The target was glycerate kinase, or possibly one domain of it: MFDDVMKKIADFLENTPKDIYEFSIWLEDTLVDDYDAMAAEQPRATYLLGQEVPDICASAEPGMKAEEVAEFKRQLKVEYDKALLFVV

The starting binder was a nanobody (both chains are numbered sequentially): QVQLVESGGGLVQPGGSLRLSCAASGFTFSNAHMYWVRQAPGKGPEWLSHMRSRTGRIKYTDSVKGRFTISRDNAKNTLYLQMNSLKPDDTAVYYCVAYITRGNPAYYWGQGTQVTVSS

Computed backbone of the complex, before any changes:
């Protein structure tokens, strides 16, 4: 579970679709619904993702401008990199 | 089956108020991202407001901000739109929409309720 979620975040950051809205919905839902399964694998990394990433996701709207997409990606990258440091 | 049934539309004078309801069934309501969309005669759909299921974050389009309020009651499986300070330009069919991501991600639309604002 945890590894699959991290791969999907990495793929998004590398190959960002035009419209990020549905990815933001998926990630917000995943970090709530699958939290316990992810934390069973990676407790500290999952905790760190759960602190900021849902609010980052909730900022996304359909049809965001390129600069807004870039800021979304920058914030997500920060949290992704933080979580990777605590993978066991 | 996913069902969304809007109610509370009608005829109202400019400056008046209406409260729309959307009764939901056939899915876990608290997990759905919910929307109000309207379509005026001869125009495309306008996405007025949404509420994210997890964070509860609410957004409004500029044309309704400050006049319309989206809310949900998860115990009653019902979404609401409180519409205040209504204008003739608010005349439209109003749709309740749900985005459900678990299983086969999809948007589900209600049949709509007519709102008419006229003197």
């Amino acid at each position: 579970m945890f590894d699959d979620v991290m791969k999907k975040i990495a793929d998004f950051l590398e190959n960002t679709p035009k419209d990020i809205y549905e990815f933001s919905i998926w990630l917000e839902d995943t970090l709530v619904d699958d939290y316990d399964a992810m934390a069973a694998e990676q407790p500290r990394a999952t905790y760190l993702l759960g602190q900021e990433v849902p609010d980052i996701c909730a900022s996304a709207e359909p049809g965001m401008k390129a600069e807004e997409v870039a800021e979304f990606k920058r914030q997500l990258k920060v949290e992704y990199d933080k979580a990777l440091l605590f993978v066991v | 089956q996913v069902q969304l049934v809007e109610s509370g539309g009608g005829l109202v004078q400019p400056g008046g108020s209406l409260r729309l309801s959307c009764a939901a069934s056939g899915f876990t309501f608290s997990n759905a991202h919910m929307y109000w969309v309207r379509q005026a005669p001869g125009k495309g759909p306008e996405w007025l407001s949404h509420m994210r299921s997890r964070t509860g974050r609410i957004k409004y389009t500029d044309s309704v901000k400050g006049r319309f309020t989206i809310s949900r009651d998860n115990a009653k499986n019902t979404l609401y739109l409180q519409m205040n300070s209504l204008k003739p330009d608010d005349t439209a069919v109003y749709y309740c929409v749900a985005y459900i991501t678990r299983g086969n991600p999809a948007y589900y639309w209600g049949q709509g309720t007519q709102v008419t604002v006229s003197s």

Binding was never measured; every structure and outcome described here is a computer prediction.

The first design made the replacement H33V in CDR1. The binder's histidine had rested against the target's I25 and D29 and formed a hydrogen bond with D29. Computed binding went down, and the starting sequence remained the running best. The variant had no reliable placement on the target. Valine cannot hydrogen-bond through its side chain, which may have contributed.

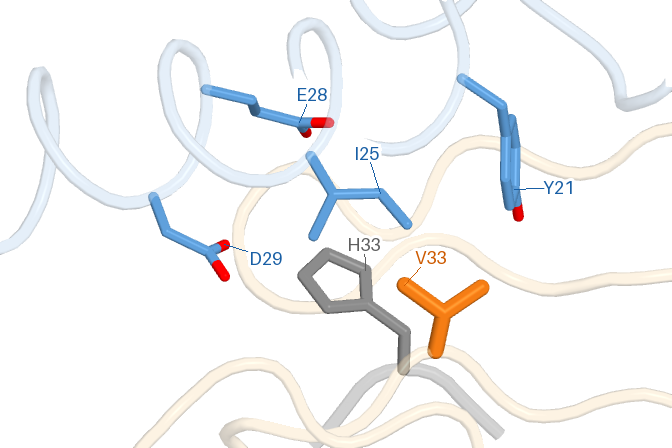
H33V near the target's Y21, I25, E28 and D29, with the old side chain in gray, the new one in orange and target residues in blue. Here and below, any dashes link polar atoms that lie close in one sampled model; the description keeps to bonds found in a majority of the models.

The next design was N31K/H33V/T101S. The binder's N31 had no consistent partner, while H33 and the CDR3 residue T101 both hydrogen-bonded to the target's D29. The combination was predicted to be neutral and was not kept. K31 formed a salt bridge with the target's D33, V33 touched only I25, and S101 preserved the bond to D29. Elsewhere, the binder's H50 and S53 bonded to the target's Y21 and D29 respectively, while R52 lost some contacts. The gains may have offset the loss of histidine.

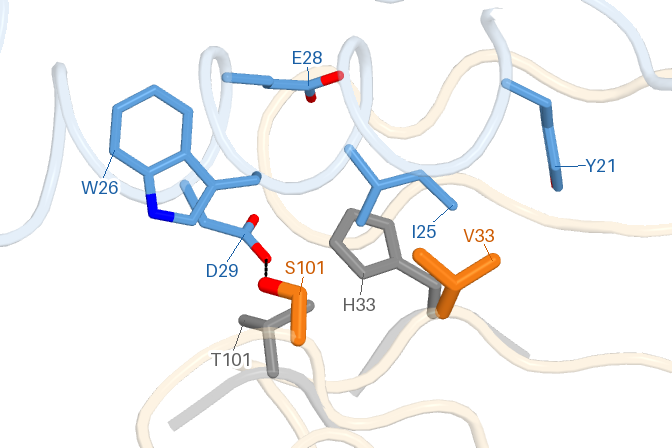
H33V and T101S beside the target's Y21, I25, W26, E28 and D29.

H33M/R52L/Y107Q changed all three CDRs. The binder's H33 had contacted the target's I25 and D29, and Y107 had only grazed Y21 and E22. R52, in CDR2, had lain against the target's S24, I25, E28 and A58, with a salt bridge to E28 and hydrogen bonds to S24 and the backbone of C57 and A60. Predicted affinity was lower, with no dependable binding mode. Several polar contacts were at stake, but no single replacement could be blamed.

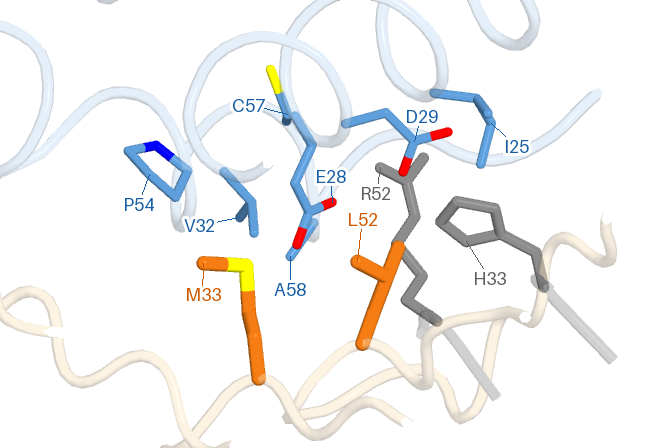
R52L and H33M, with target residues including I25, E28, D29 and A58.

R54K altered a CDR2 arginine that lay along the target's E28, D29 and V32 and formed salt bridges with D29 and D33. Computed binding stayed about the same, so arginine was retained. Lysine kept the packing and the bridge to D33, though not the one to D29. A long, positively charged side chain of either kind seemed to suit this acidic helix.

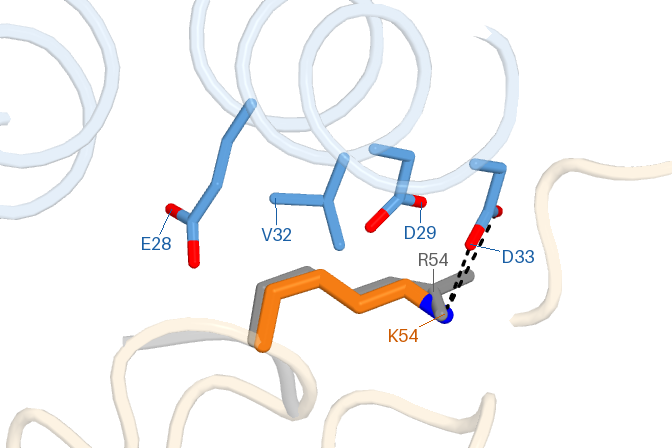
R54K alongside the target's E28, D29, V32 and D33.

In N31I/R54K/R102K, the same lysine replacement was joined by changes at the binder's unengaged N31 and at R102, a CDR3 residue that paired with the target's D33 and D34. This design was expected neither to help nor to hurt, and was set aside. K54 now bridged to both D29 and D33 of the target, whereas I31 and K102 found no lasting partners. The salt bridges of R102 appeared dispensable in this setting.

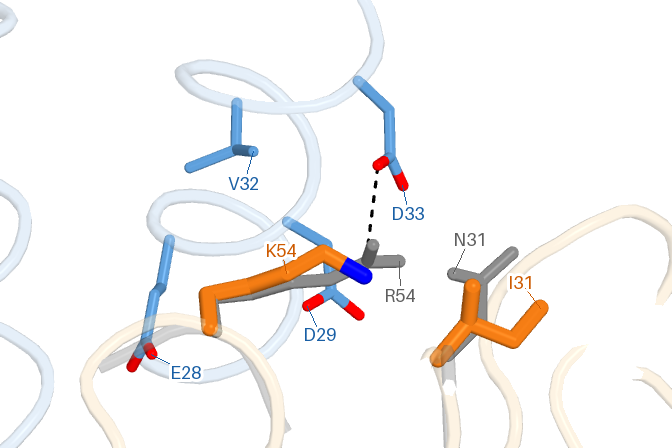
R54K and N31I near the target's E28, D29, V32 and D33.

Y99R replaced a CDR3 tyrosine that packed against the target's E22 and I25. The change was predicted to be deleterious, and the complex could not be modelled with any certainty. Although arginine might in principle pair with E22, it was probably a poor substitute for an aromatic ring against the nonpolar I25.

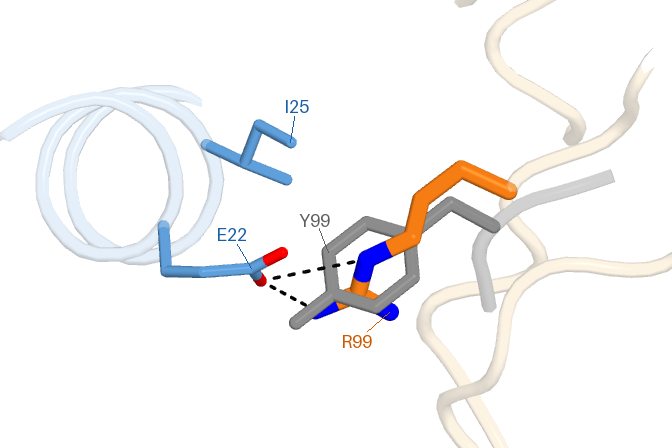
Y99R next to the target's E22 and I25.

R52Y put a ring in place of the binder arginine that reached from the target's S24, I25 and E28 across to C57, A58 and A60. Predicted affinity fell below that of the running best, still the starting sequence. No trustworthy pose emerged. Tyrosine could not supply the salt bridge to E28, and in this background perhaps nothing made up for it.

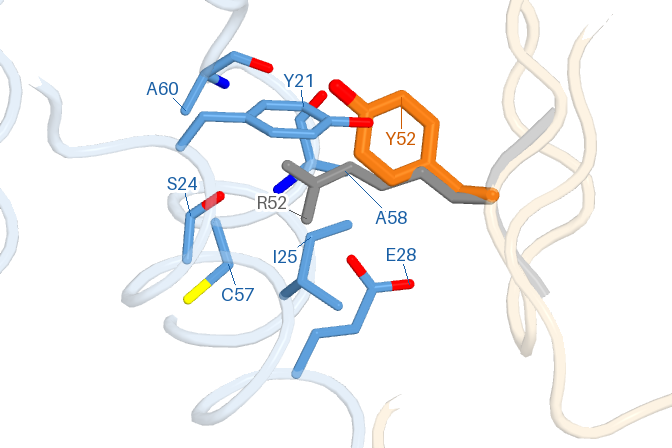
R52Y laid onto the earlier design's pose, among target residues including S24, I25, E28 and A58.

H33R exchanged the binder histidine that touched the target's I25 and D29 for a longer, positively charged residue. It was expected to hurt binding, and its position on the target was left unresolved. Nearby acidic groups were evidently not enough to favor arginine, which may have been too long for the site.

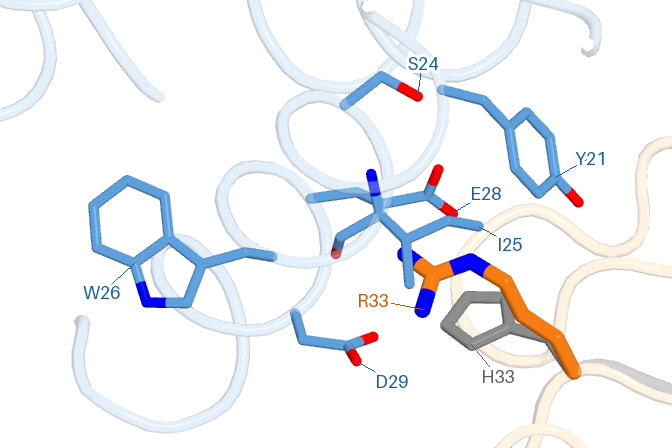
H33R laid onto the earlier design's pose, with target residues including I25, W26, E28 and D29.

R102K was then made alone, at the binder arginine that formed salt bridges with the target's D33 and D34. Predicted affinity was essentially unchanged, and the replacement was not adopted. Once again the lysine made no persistent contact. Those bridges may have added little, as is common for ion pairs exposed to water.

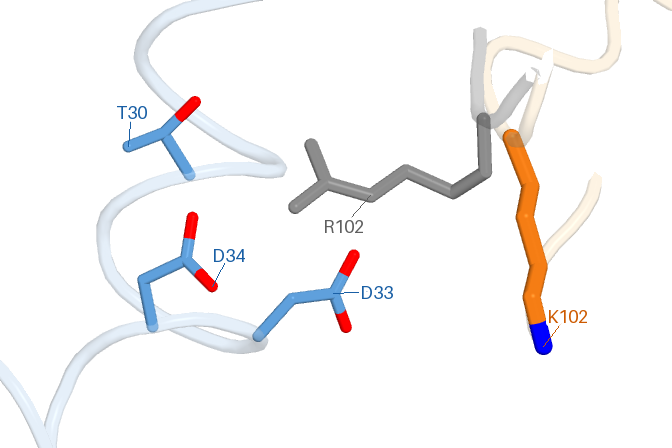
R102K near the target's T30, D33 and D34.

Y107D changed the CDR3 tyrosine that just brushed the target's Y21 and E22. Computed binding dropped, and no clear docking arrangement was found. The faint original contacts did not account for this. Aspartate may have been repelled by the target's E22, or the ring may have supported the binder's own loop.

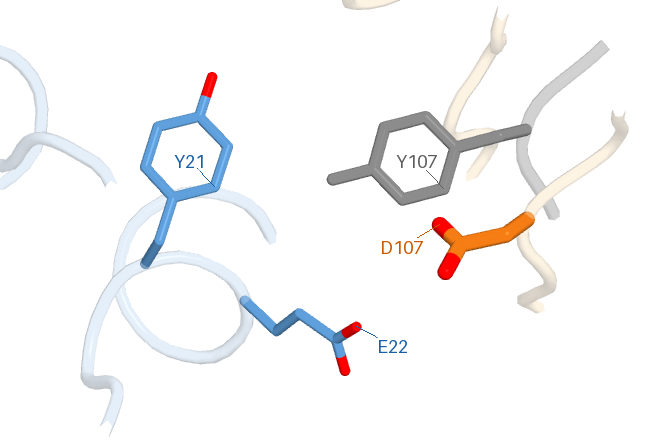
Y107D beside the target's Y21 and E22.

R57P introduced proline into CDR2, where the arginine had leaned on the target's A58 and S59. This was predicted to be deleterious, and the binder had no well-defined pose. Proline restricts the backbone and lacks an amide hydrogen, so it may have distorted the loop.

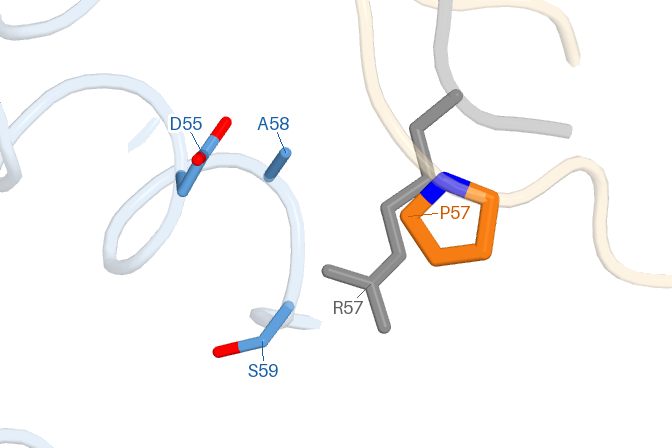
R57P by the target's D55, A58 and S59.

N31K/T101S/Y107W changed the binder's unpartnered N31, the T101 that bonded to the target's D29, and the Y107 that skimmed Y21 and E22. Computed binding went up, and this design became the running best, carrying all three replacements forward. K31 lightly touched the target's D33, S101 kept the bond to D29, and W107 made slight contact with E22. The binder's R102 also settled against D29. Added positive charge and a larger ring could both have suited this surface, but the modest contact changes singled out no cause.

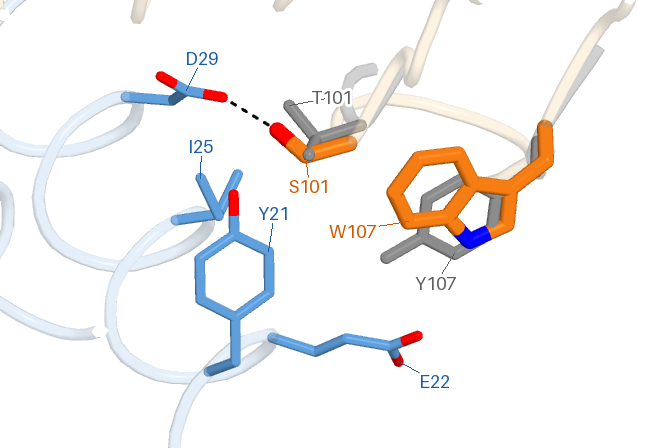
T101S and Y107W with the target's Y21, E22, I25 and D29.

R57T was made on this new background, where the binder's arginine touched the target's A58 and S59 and hydrogen-bonded to the backbone of D55. The replacement was predicted to be neutral, and R57 stayed. Threonine retained only the contact with A58. This suggested that the trouble with proline had come from the backbone more than from losing arginine.

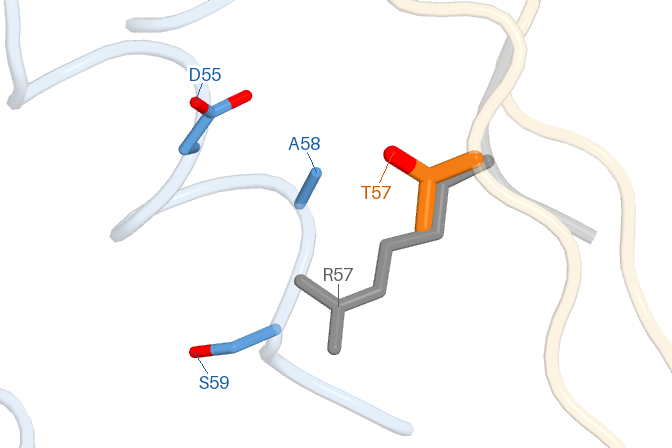
R57T by the target's D55, A58 and S59.

Y99E placed an acid where the binder's tyrosine covered the target's E22 and I25. Predicted affinity was far lower than for the running best, and no credible complex was obtained. Since both charges had now fared poorly here, loss of the ring was the likely common cause, with repulsion from E22 perhaps adding to the cost of glutamate.

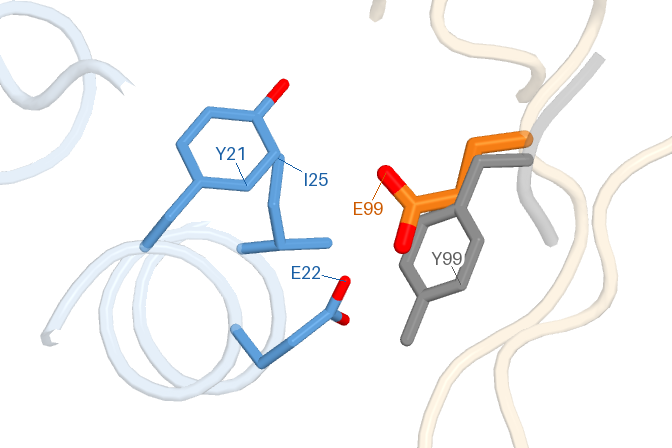
Y99E near the target's Y21, E22 and I25.

R54Y replaced the binder arginine that ran past the target's E28 and V32 and paired with D29 and D33. The change was expected to hurt, and the binding geometry became uncertain. Lysine had been tolerated at this position, so the missing positive charge was a plausible explanation.

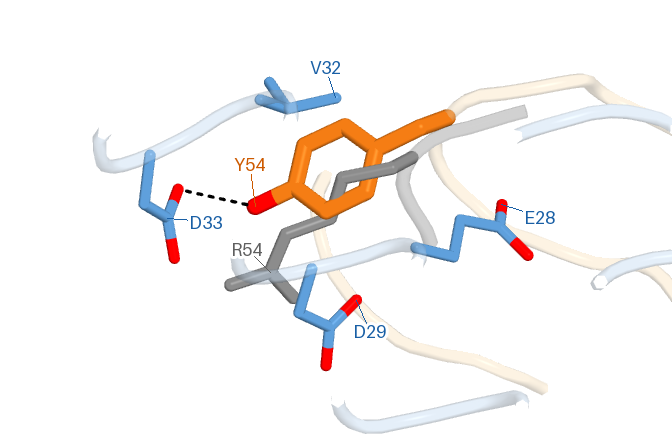
R54Y alongside the target's E28, D29, V32 and D33.

R52Y was tried again, now in the presence of K31, S101 and W107. Here the binder's arginine packed against the target's I25, E28 and A58, bridged to E28, and hydrogen-bonded to S24 and the C57 backbone. Predicted affinity was higher, and Y52 joined the running best. The ring lay against the target's I25 and E28 and the residue bonded to the A58 backbone. The binder's H50 gained a hydrogen bond to the target's Y21, and K59 gained bonds to the backbone of A58 and A60, while the binder's R54 and T55 lost some contacts. The earlier replacements may have let the interface shift to accommodate the ring, a reminder that one replacement can fare oppositely in two backgrounds.

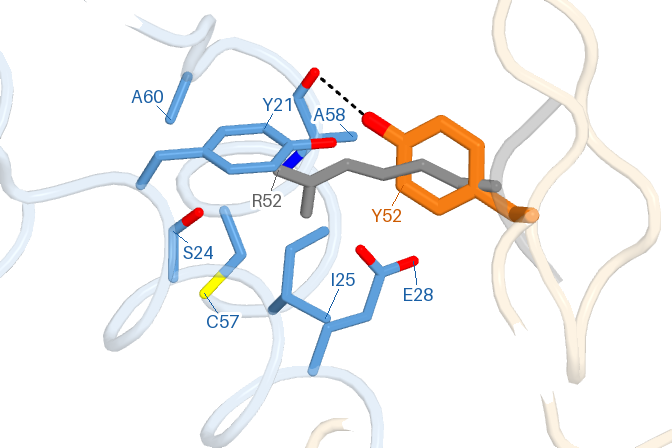
R52Y among the target's Y21, S24, I25, E28, C57, A58 and A60.

H33V was also revisited, with the binder's histidine still touching the target's I25 and hydrogen-bonding to D29. Computed binding went down sharply, leaving no reliable pose, and H33 was kept. K31 and S101 had accompanied valine in the earlier neutral design, but did not protect it here. With Y52 and W107 present, the interface may have depended more on the histidine.

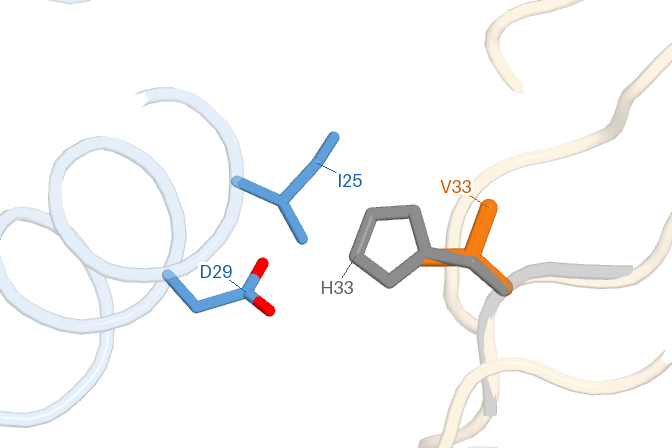
H33V laid onto the earlier design's pose, next to the target's I25 and D29.

Y52F removed the hydroxyl from the binder tyrosine that sat against the target's I25 and E28 and bonded to the A58 backbone. The replacement was predicted to be beneficial and gave a new running best. Phenylalanine packed against E28 and A58, without the hydrogen bond or the I25 contact. The ring was apparently the useful part, and the hydroxyl may not have repaid the cost of shedding its water.

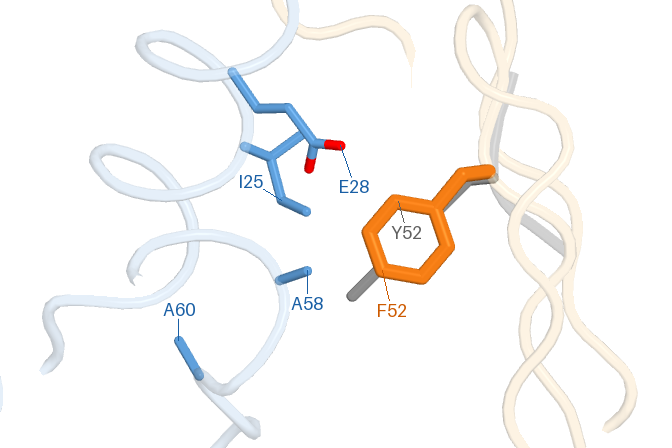
Y52F with the target's I25, E28, A58 and A60.

The best design overall was therefore N31K/R52F/T101S/Y107W. Its predicted affinity was far higher than that of the start, although the modelled interface was only moderately certain.

Its sequence was: QVQLVESGGGLVQPGGSLRLSCAASGFTFSKAHMYWVRQAPGKGPEWLSHMFSRTGRIKYTDSVKGRFTISRDNAKNTLYLQMNSLKPDDTAVYYCVAYISRGNPAWYWGQGTQVTVSS

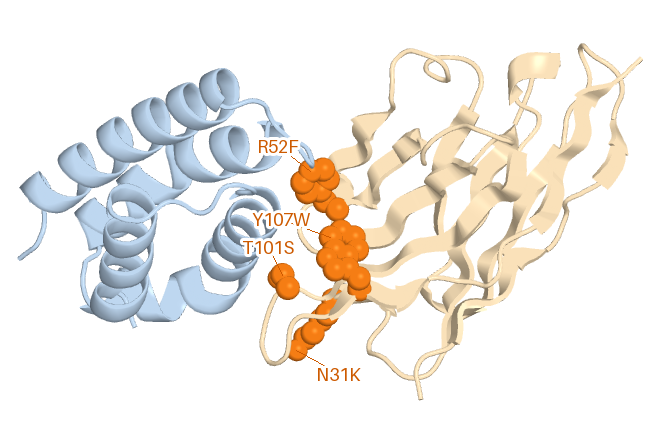
The whole final complex, with the target in pale blue, the binder in pale orange and the side chains that differ from the start as orange spheres.

Taken together, the predictions favored a binder that met the target's acidic helix with hydrogen bonds and positive charge. The target's D29 was the hub, bonded by the binder's H33, S53 and S101 and bridged by R54. Histidine was preferred at binder position 33, and arginine or lysine at 54. The binder's R102 reached the target's T30, D33 and D34, but lysine served about equally well when tried, just as threonine did at binder position 57.

The predictions also favored aromatic rings: the binder's Y99 over the target's E22 and I25, and F52 against E28 and A58, though a ring at 52 helped only after N31K/T101S/Y107W, whose separate contributions remained unknown. In the final model the binder's Y35, H50 and W107 gathered around the target's Y21, W107 also bonded to E22, and the binder's K59 held the target's A58 and A60 backbone and E61. The changes to avoid, by these predictions, were either charge at binder position 99, an acid at 107, proline at 57, tyrosine at 54, and valine or arginine in place of H33.